# Reshaping a minibinder against a bacterial NUDIX hydrolase

Our starting design is a 75-residue minibinder set against a bacterial NUDIX hydrolase. Structures and outcomes here all come from computation, and none has been measured in the lab.

The target: MHDPFTGYVRVKVVCLFTHRGRLLAIDSFDPTKQQHFWVPIGGRVEFGETSSQAIVREVREELSAEIADLKRLGVLENLFTFDGGEGHEIVFVYDARFVDGAMYEADLVSGLEGEEPFTAHWIGPLVPAHDRPLYPDGLADLISDGGA

The starting binder: MIKFEKLPLGAYWSEDYPFEINGIKTTIRSIIFPKEPKGKPFLTIRVTTVDKKGKRKITNYRFYLTEEEVEELIR

Modelled complex:
């Protein structure tokens, strides 16, 4: 099944929540590749909002969480395949912290993307996590090696 | 009546309500997110569990609200 956005360039935002050398990431699966992969928390930038507004909104909607100390780390051009389709994204990458410290103590966080449930995990070591790829490519170059 | 405190980015949080059933420690907290430019306001019931092995899980149940309902709840 093809991604309904195949043939369009999308604007996305992601946020790298890190703690003690671990990154909060969503367990995702490509059924055509038969491959699990990790992606950070994030979503689409909607018409009329900045990328920083979008990540605040996405984290609120997906994880019911407030964030602070936002810092843009960079912008990635992400060209990829997923489920047999081609994807093309411009991805704003942020650093931030959760206001509620309980997020850092959880082993598992259930979230929603729209109405689709997902599970997020603190994966680590932060880099490299070689048993499943972390997408989009280029995130590792933007992640501070913060070993805590 | 549940009392909410406003946090720096505008969300409203209740106090935690802890209890334990069958060895599972549970905490419930209500969170109100006011209207954002691109989103409807909503209430979250956040359930945090710690099972017998100490595994911590956060589950969020989201309920969309009208702006009037938000004003009523945070009054």
């Amino acid at each position: 099944m093809h991604d309904p956005f195949t043939g369009y360039v999308r604007v996305k935002v992601v946020c790298l929540f890190t703690h003690r050398g671990r990154l909060l990431a969503i367990d995702s699966f490509d059924p055509t590749k038969q491959q699990h992969f990790w992606v950070p928390i994030g979503g689409r930038v909607e018409f009329g909002e900045t990328s920083s507004q979008a990540i605040v909104r996405e984290v609120r909607e997906e994880l019911s969480a407030e964030i602070a100390d936002l810092k843009r780390l960079g912008v990635l051009e992400n060209l990829f395949t997923f489920d047999g389709g081609e994807g093309h994204e411009i991805v704003f990458v942020y650093d931030a912290r959760f206001v509620d410290g309980a997020m850092y103590e959880a082993d598992l966080v259930s979230g929603l993307e729209g109405e689709e449930p997902f599970t997020a995990h603190w994966i680590g070591p932060l880099v490299p996590a070689h048993d499943r790829p972390l997408y989009p490519d280029g995130l590792a170059d933007l992640i501070s090696d913060g070993g805590a | 009546m549940i009392k909410f405190e406003k946090l720096p980015l505008g969300a409203y949080w209740s106090e935690d309500y802890p209890f334990e059933i069958n060895g599972i420690k549970t905490t419930i907290r209500s969170i109100i997110f006011p209207k954002e430019p691109k989103g409807k306001p909503f209430l979250t019931i956040r359930v945090t569990t710690v099972d017998k092995k100490g595994k911590r899980k956060i589950t969020n149940y989201r309920f969309y609200l009208t702006e009037e309902e938000v004003e009523e709840l945070i009054r």

The binder's sixth strand runs alongside the target's D107 to S110, paired through the backbone of binder R56 and I58. Nearby, binder F33, F42, T44 and R46 cover the end of a target helix and the following loop, from R60 to E66. Binder R29 and R46 form salt bridges with target D100.

Each round makes substitutions in the binder and compares the result with the baseline, the best design so far.

## Round 1: R62N

Binder R62, on the sixth strand, hydrogen-bonds to the backbone of target E61 and G114 and rests against L112. What does a short, neutral asparagine do here?

The score is about level, so the baseline stays. N62 gives up those contacts and hydrogen-bonds to target S64, while binder L7 and G10 pick up target E66. The gains may offset the losses.

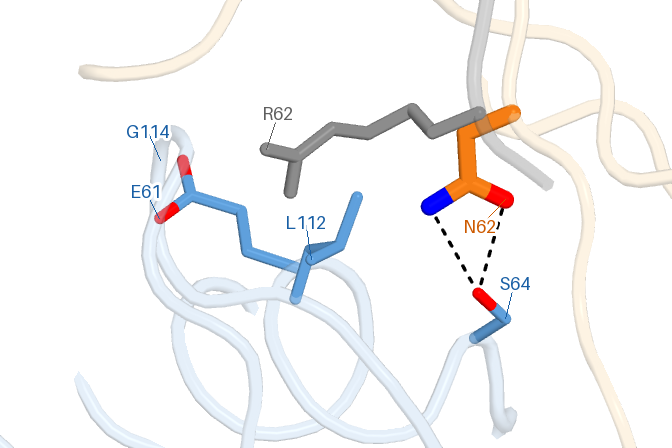
R62N near target E61, S64, L112 and G114, with the old side chain gray, the new one orange and target residues blue. Throughout, dashed lines are the polar contacts of just the one model drawn; only those that persist from model to model count as bonds in the text.

## Round 2: K57E

Binder K57, in the paired strand, lies against target L108. Does reversing its charge matter?

Predicted affinity is essentially unchanged. E57 still touches L108, probably because lysine and glutamate both offer a hydrocarbon stem to a leucine.

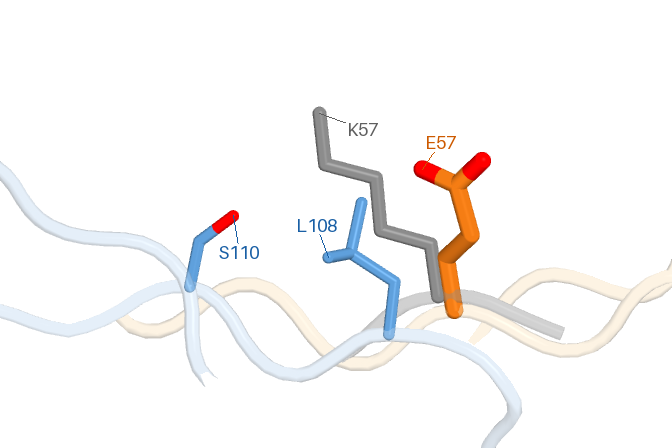
K57E beside target L108 and S110.

## Round 3: L7E

Binder L7, in the first strand, has no lasting contact with the target. What happens when it becomes an acid?

The substitution is expected to enhance affinity, and it joins the baseline. E7 makes no consistent contact either, so the interface does not explain the gain.

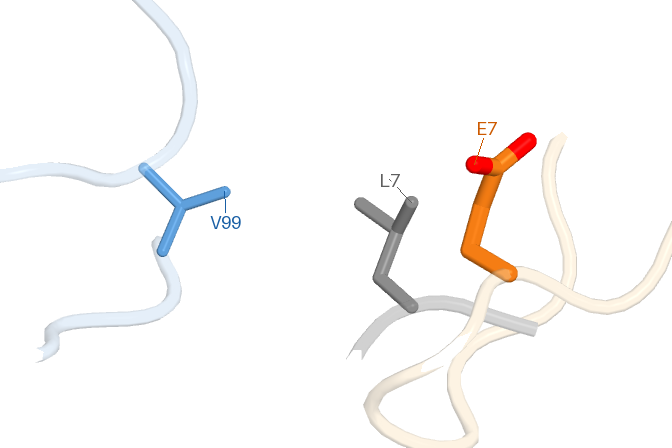
L7E shown with target V99.

## Round 4: A11V

Binder A11, in the second strand, only grazes target E66 in this baseline. How does a larger valine fare?

It ties with the baseline and is set aside. V11 sits against E66 and binder N60 pairs with the backbone of target S110, but binder F33 loses E66. One contact seems largely to replace another.

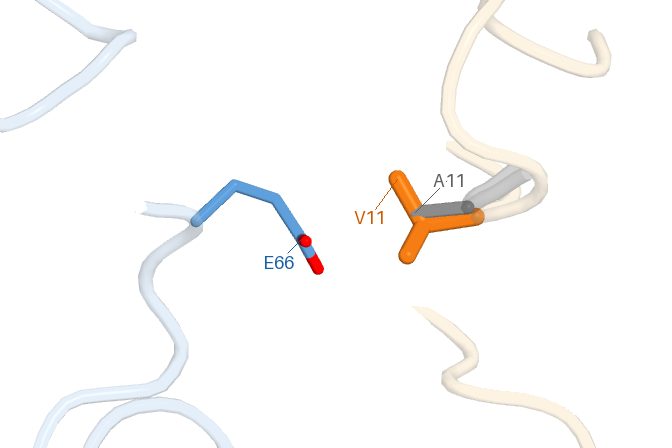
A11V next to target E66.

## Round 5: T44Q and R62M

Binder T44, in the fifth strand, touches and hydrogen-bonds to target S64, while R62 reaches target E61, L112 and G114. What comes of glutamine and methionine in their places?

The pair is far inferior by the score, and the modelled binder has no reliable placement. Glutamine changes the reach of a hydrogen bond and methionine removes polar groups, but this round cannot separate the effects.

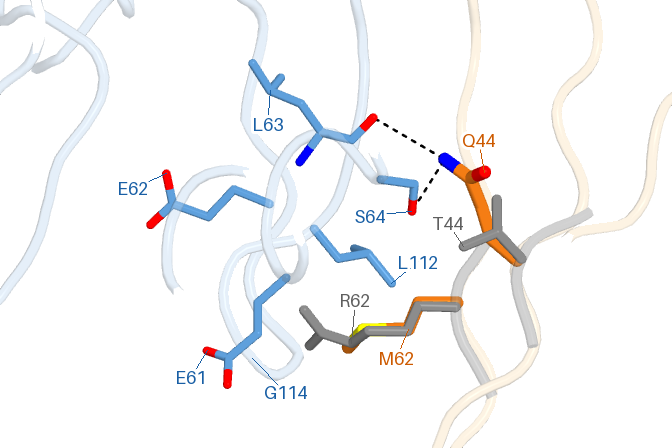
R62M and T44Q among target E61, E62, L63, S64, L112 and G114.

## Round 6: S14G and E36Q

Binder S14 is a loop residue with no regular target partner. E36, in another loop, forms a salt bridge with target R60. How do glycine and a neutral amide compare?

The score hardly moves. G14 stays out of contact, Q36 touches R60 and hydrogen-bonds to it, and binder N60 pairs with the backbone of target S110. The salt bridge appears replaceable.

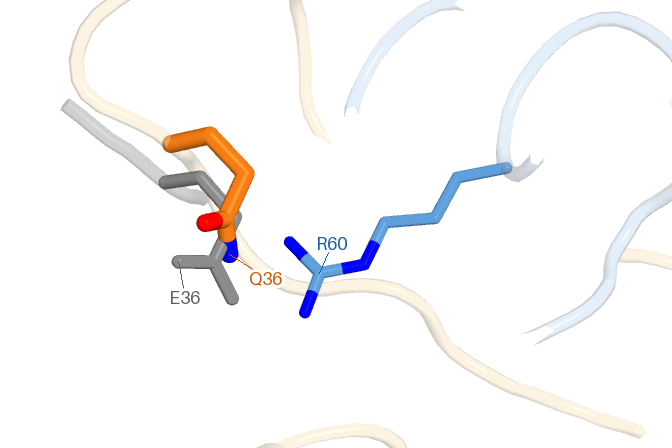
E36Q beside target R60.

## Round 7: F33L, R46L and Y64L

Binder F33, in the fourth strand, covers target R60, S64 and E66. R46, in the fifth, bonds to the backbone of target L63 and S64 and forms a salt bridge with D100. Binder Y64 has no persistent contact. What do three leucines bring?

They are expected to reduce affinity sharply, and no dependable complex emerges. Losing a broad ring or polar anchoring could be responsible, though no one substitution can be blamed.

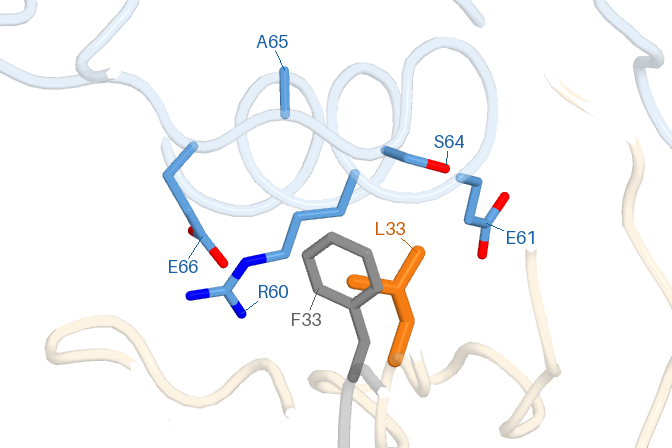
F33L against target R60, E61, S64, A65 and E66.

## Round 8: L9R, R46S and K57I

Binder L9, in a loop, touches target E66. R46 holds target L63, S64 and D100, and K57 meets L108. Where does this trio land?

It lands about even, and the baseline stands. R9 touches target E66 and V99 and bonds through its backbone to R60, but sits near the like charge of target R97. I57 keeps L108. S46 loses contact while binder R29 regains its salt bridge with D100, which may compensate.

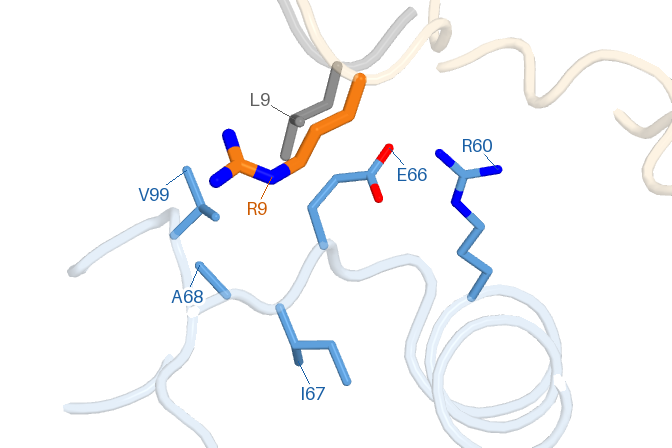
L9R with target R60, E66, I67, A68 and V99.

## Round 9: T44Q

This time only binder T44, the hydrogen-bond partner of target S64, changes. What does glutamine do alone?

Predicted affinity falls steeply, and the binder's position is again uncertain. T44Q is therefore enough to account for round 5. Threonine suits a strand and holds its hydroxyl close to the backbone, whereas glutamine is probably too long for this spot.

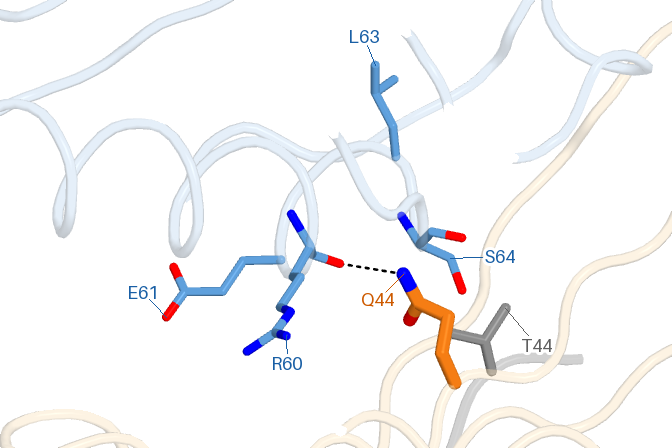
T44Q near target R60, E61, L63 and S64.

## Round 10: F42Y, K57D and I58V

Binder F42, in the fifth strand, leans on target R60 and E61, and K57 on L108. I58 nestles against target M103, A106 and V109 while its backbone pairs with L108 and S110. How does the design take an added hydroxyl, a short acid and a smaller hydrophobe?

It is much inferior by the score, with no trustworthy binding arrangement. Valine may underfill the hydrophobic patch, aspartate favors strands poorly, and tyrosine's hydroxyl needs room. Any of these could contribute.

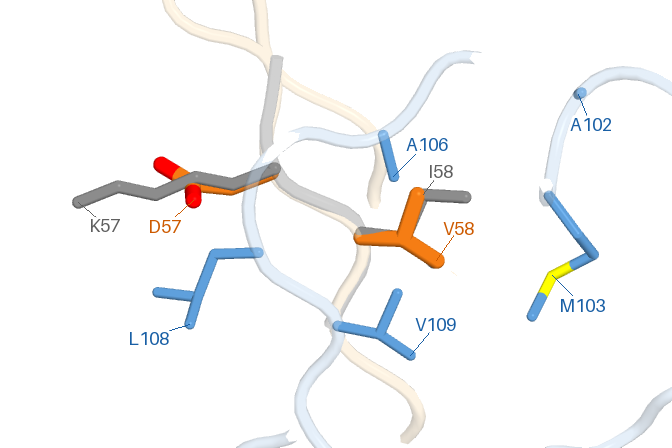
I58V and K57D with target A102, M103, A106, L108 and V109.

## Round 11: L9F and K57R

Binder L9 touches target E66, and K57 touches L108. What follows from enlarging both?

The pair is superior by the score and is carried forward. F9 spreads over target E66, A68 and V99, while R57 keeps L108. Binder K55 also reaches L108, and binder N60 and R62 add hydrogen bonds to the backbone of target S110 and L112, respectively. The ring's wider coverage is a plausible cause, though neither substitution is isolated.

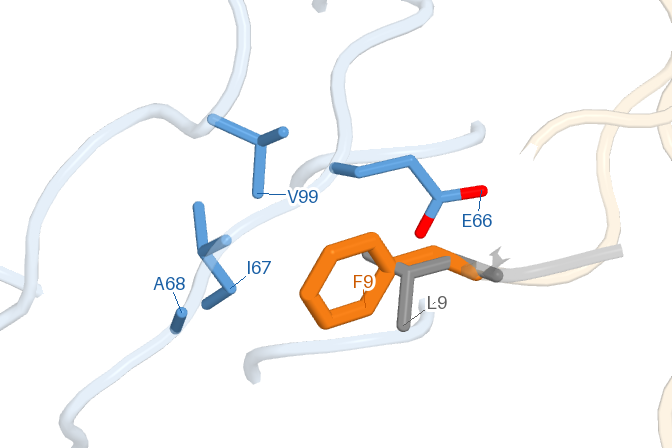
L9F beside target E66, I67, A68 and V99.

## Round 12: F9Q, R46Y and I58E

Binder F9 covers target E66, A68 and V99, R46 holds L63, S64 and D100, and I58 meets M103, A106 and V109. What if all three change character?

The combination is expected to reduce affinity greatly, and the model cannot settle on a complex. A charge at I58's hydrophobic patch is a natural suspect, but the ring lost at position 9 or added at 46 may matter too.

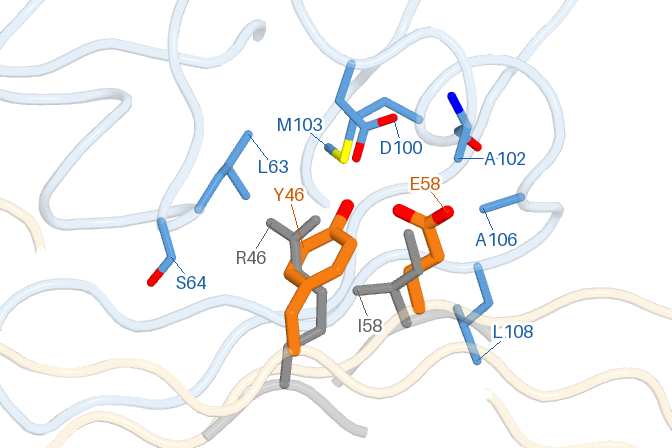
I58E and R46Y among target L63, S64, D100, A102, M103, A106 and L108.

## Round 13: P37L

Binder P37 sits in a loop without a stable target contact. Does leucine make a difference?

The score shows little, and the baseline keeps proline. L37 reaches target Q53, a peripheral contact that apparently adds little.

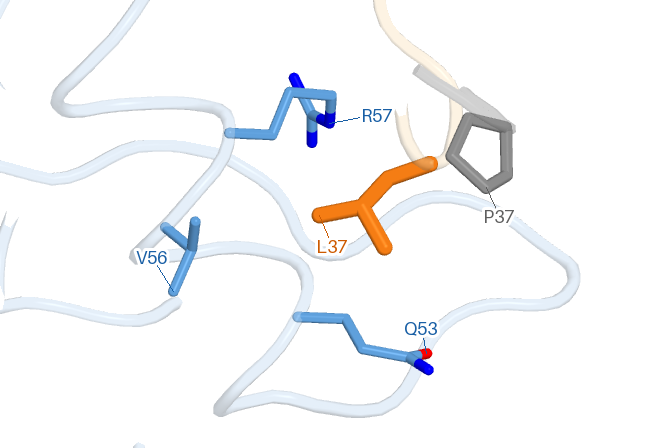
P37L near target Q53, V56 and R57.

## Round 14: R46T, K55Y and R56K

Binder R46 bonds to target L63, S64 and D100. On the sixth strand, K55 touches target D107 and L108, while R56 touches E105 and A106 and pairs with the backbone of D107 and L108. How does this set compare?

It is a draw, so the baseline holds. Y55 and K56 preserve their predecessors' contacts, and T46 hydrogen-bonds to target S64. Binder N60 gains target L63, while I58 loses V109 and R62 no longer rests on L112. As in round 8, binder R29 takes over the D100 salt bridge, perhaps making a small polar residue affordable at 46.

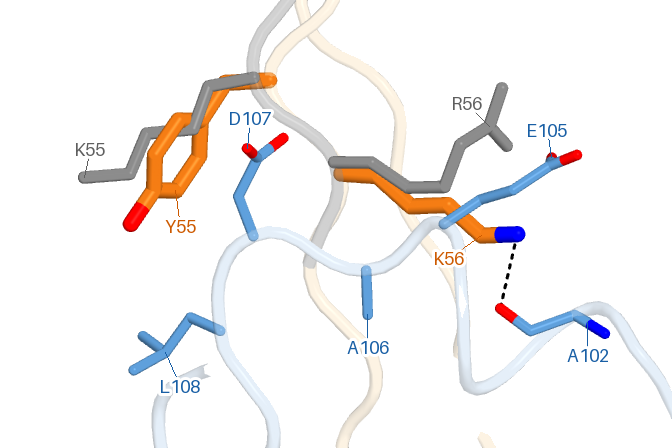
R56K and K55Y along target A102, E105, A106, D107 and L108.

## Round 15: F9I

Binder F9 lies across target E66, A68 and V99. How does a branched aliphatic side chain compare with the ring?

Isoleucine is expected to reduce affinity, so F9 stays. I9 keeps E66 and V99 but misses A68. Shape and reach seem to count beyond hydrophobicity, which supports a role for F9 in round 11.

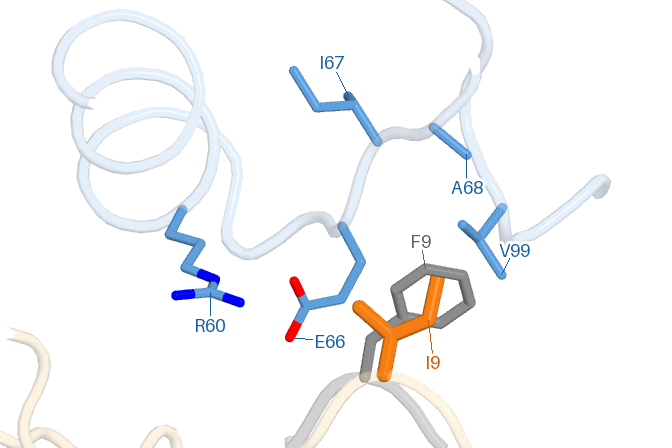
F9I with target R60, E66, I67, A68 and V99.

## Round 16: P37L, K38T and R56K

Binder P37 has no regular partner, while its loop neighbor K38 bonds to the backbone of target F47 and touches G48 and E49. R56 lies against target E105 and A106 in the strand pairing. What do these substitutions do together?

They are superior by the score, and all three enter the baseline. L37 and T38 both settle against target R60, with L37's backbone hydrogen-bonding to it. K56 adds a salt bridge to target E105, and binder R57 bonds to target S110. Binder E36 loses its R60 salt bridge, and N60 loses contact with target S64.

P37L alone and R56K in another set were neutral, so K38T or the combination may be what counts. Unlike proline, leucine has a backbone NH to donate, and removing K38's charge may ease the loop's approach to an arginine.

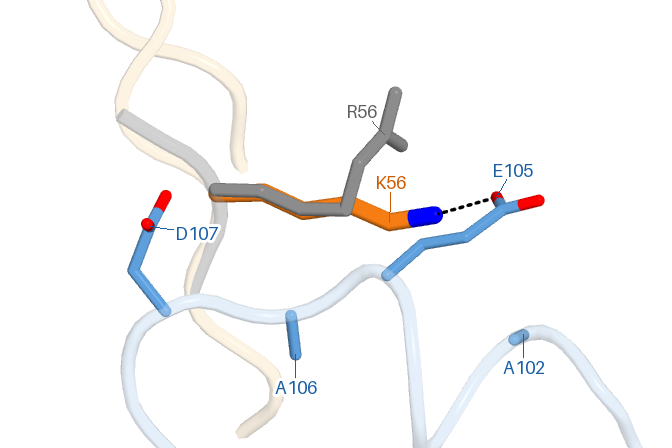
R56K beside target A102, E105, A106 and D107.

## Round 17: R57Q, T59S and R62W

Binder R57 touches target L108 and bonds to S110, which T59 also touches. R62 rests on target L112 and bonds to the backbone of E61, L112 and G114. What comes of trimming two side chains and adding an indole?

The design is far inferior by the score. Q57 keeps L108 but loses the S110 bond, and S59 only brushes S110. W62 contacts target E61, E62, G111 and L112, yet retains only the E61 hydrogen bond. Binder N60 gains a bond to target S64, but L37 loses its bond to R60, K55 loses L108 and I58 loses V109. Since asparagine was tolerated at 62, the indole's bulk may be shifting the interface, although the other substitutions could share the blame.

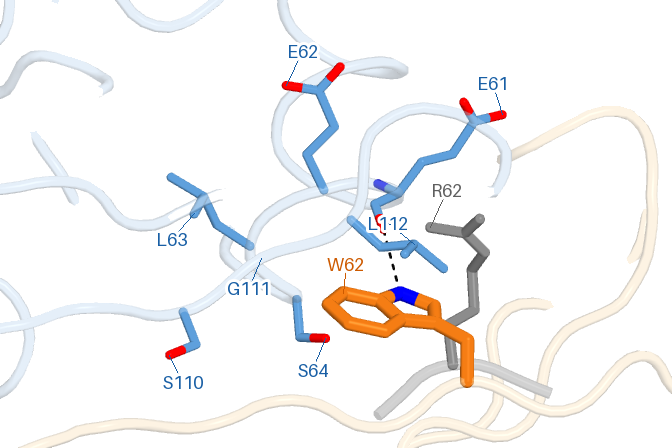
R62W among target E61, E62, L63, S64, S110, G111 and L112.

## Round 18: T59R

Binder T59 rests against target S110 in the paired strand. What does a long, charged arginine change?

Predicted affinity stays about the same, as does the baseline. R59 still touches S110 and finds no new partner, suggesting that the position has room to spare.

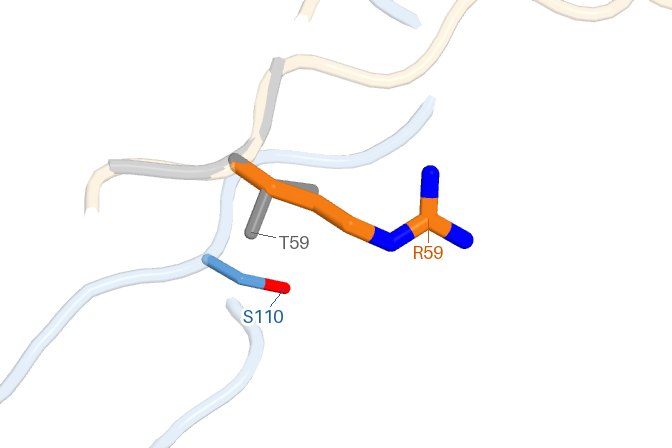
T59R next to target S110.

## What this target wants

The best design comes from round 16 and carries L7E, L9F, P37L, K38T, R56K and K57R. It is far superior to the start by the score, and its interface is modelled with confidence.

The final binder: MIKFEKEPFGAYWSEDYPFEINGIKTTIRSIIFPKELTGKPFLTIRVTTVDKKGKKRITNYRFYLTEEEVEELIR

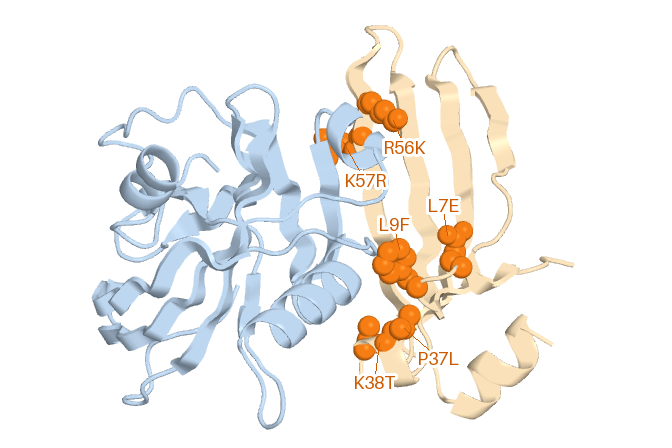
The whole final complex, with the target pale blue, the binder pale orange and side chains that differ from the start as orange spheres.

The predictions favor a binder strand paired with target D107 to S110, with I58 against the hydrophobic M103, A106 and V109. Binder positions 55, 57 and 59 accept varied side chains, while lysine at 56 can reach target E105.

Along target R60 to E66, they favor a compact threonine at binder 44 for target S64, an aromatic ring at 9 over target E66 and V99, and L37 with T38 against target R60. Binder F33 and F42 also sit here, though neither was changed alone. Target D100 keeps an arginine partner in the best design, and binder R29 seems able to cover for R46. Glutamate is preferred to leucine at binder 7, for reasons the contacts leave open.

The clearest things to avoid are glutamine at binder 44 and isoleucine in place of F9. With less certainty, since the evidence comes from combined substitutions, the predictions also disfavor shrinking or charging I58, replacing F33 or F42, and putting leucine or tyrosine at 46 or tryptophan at 62.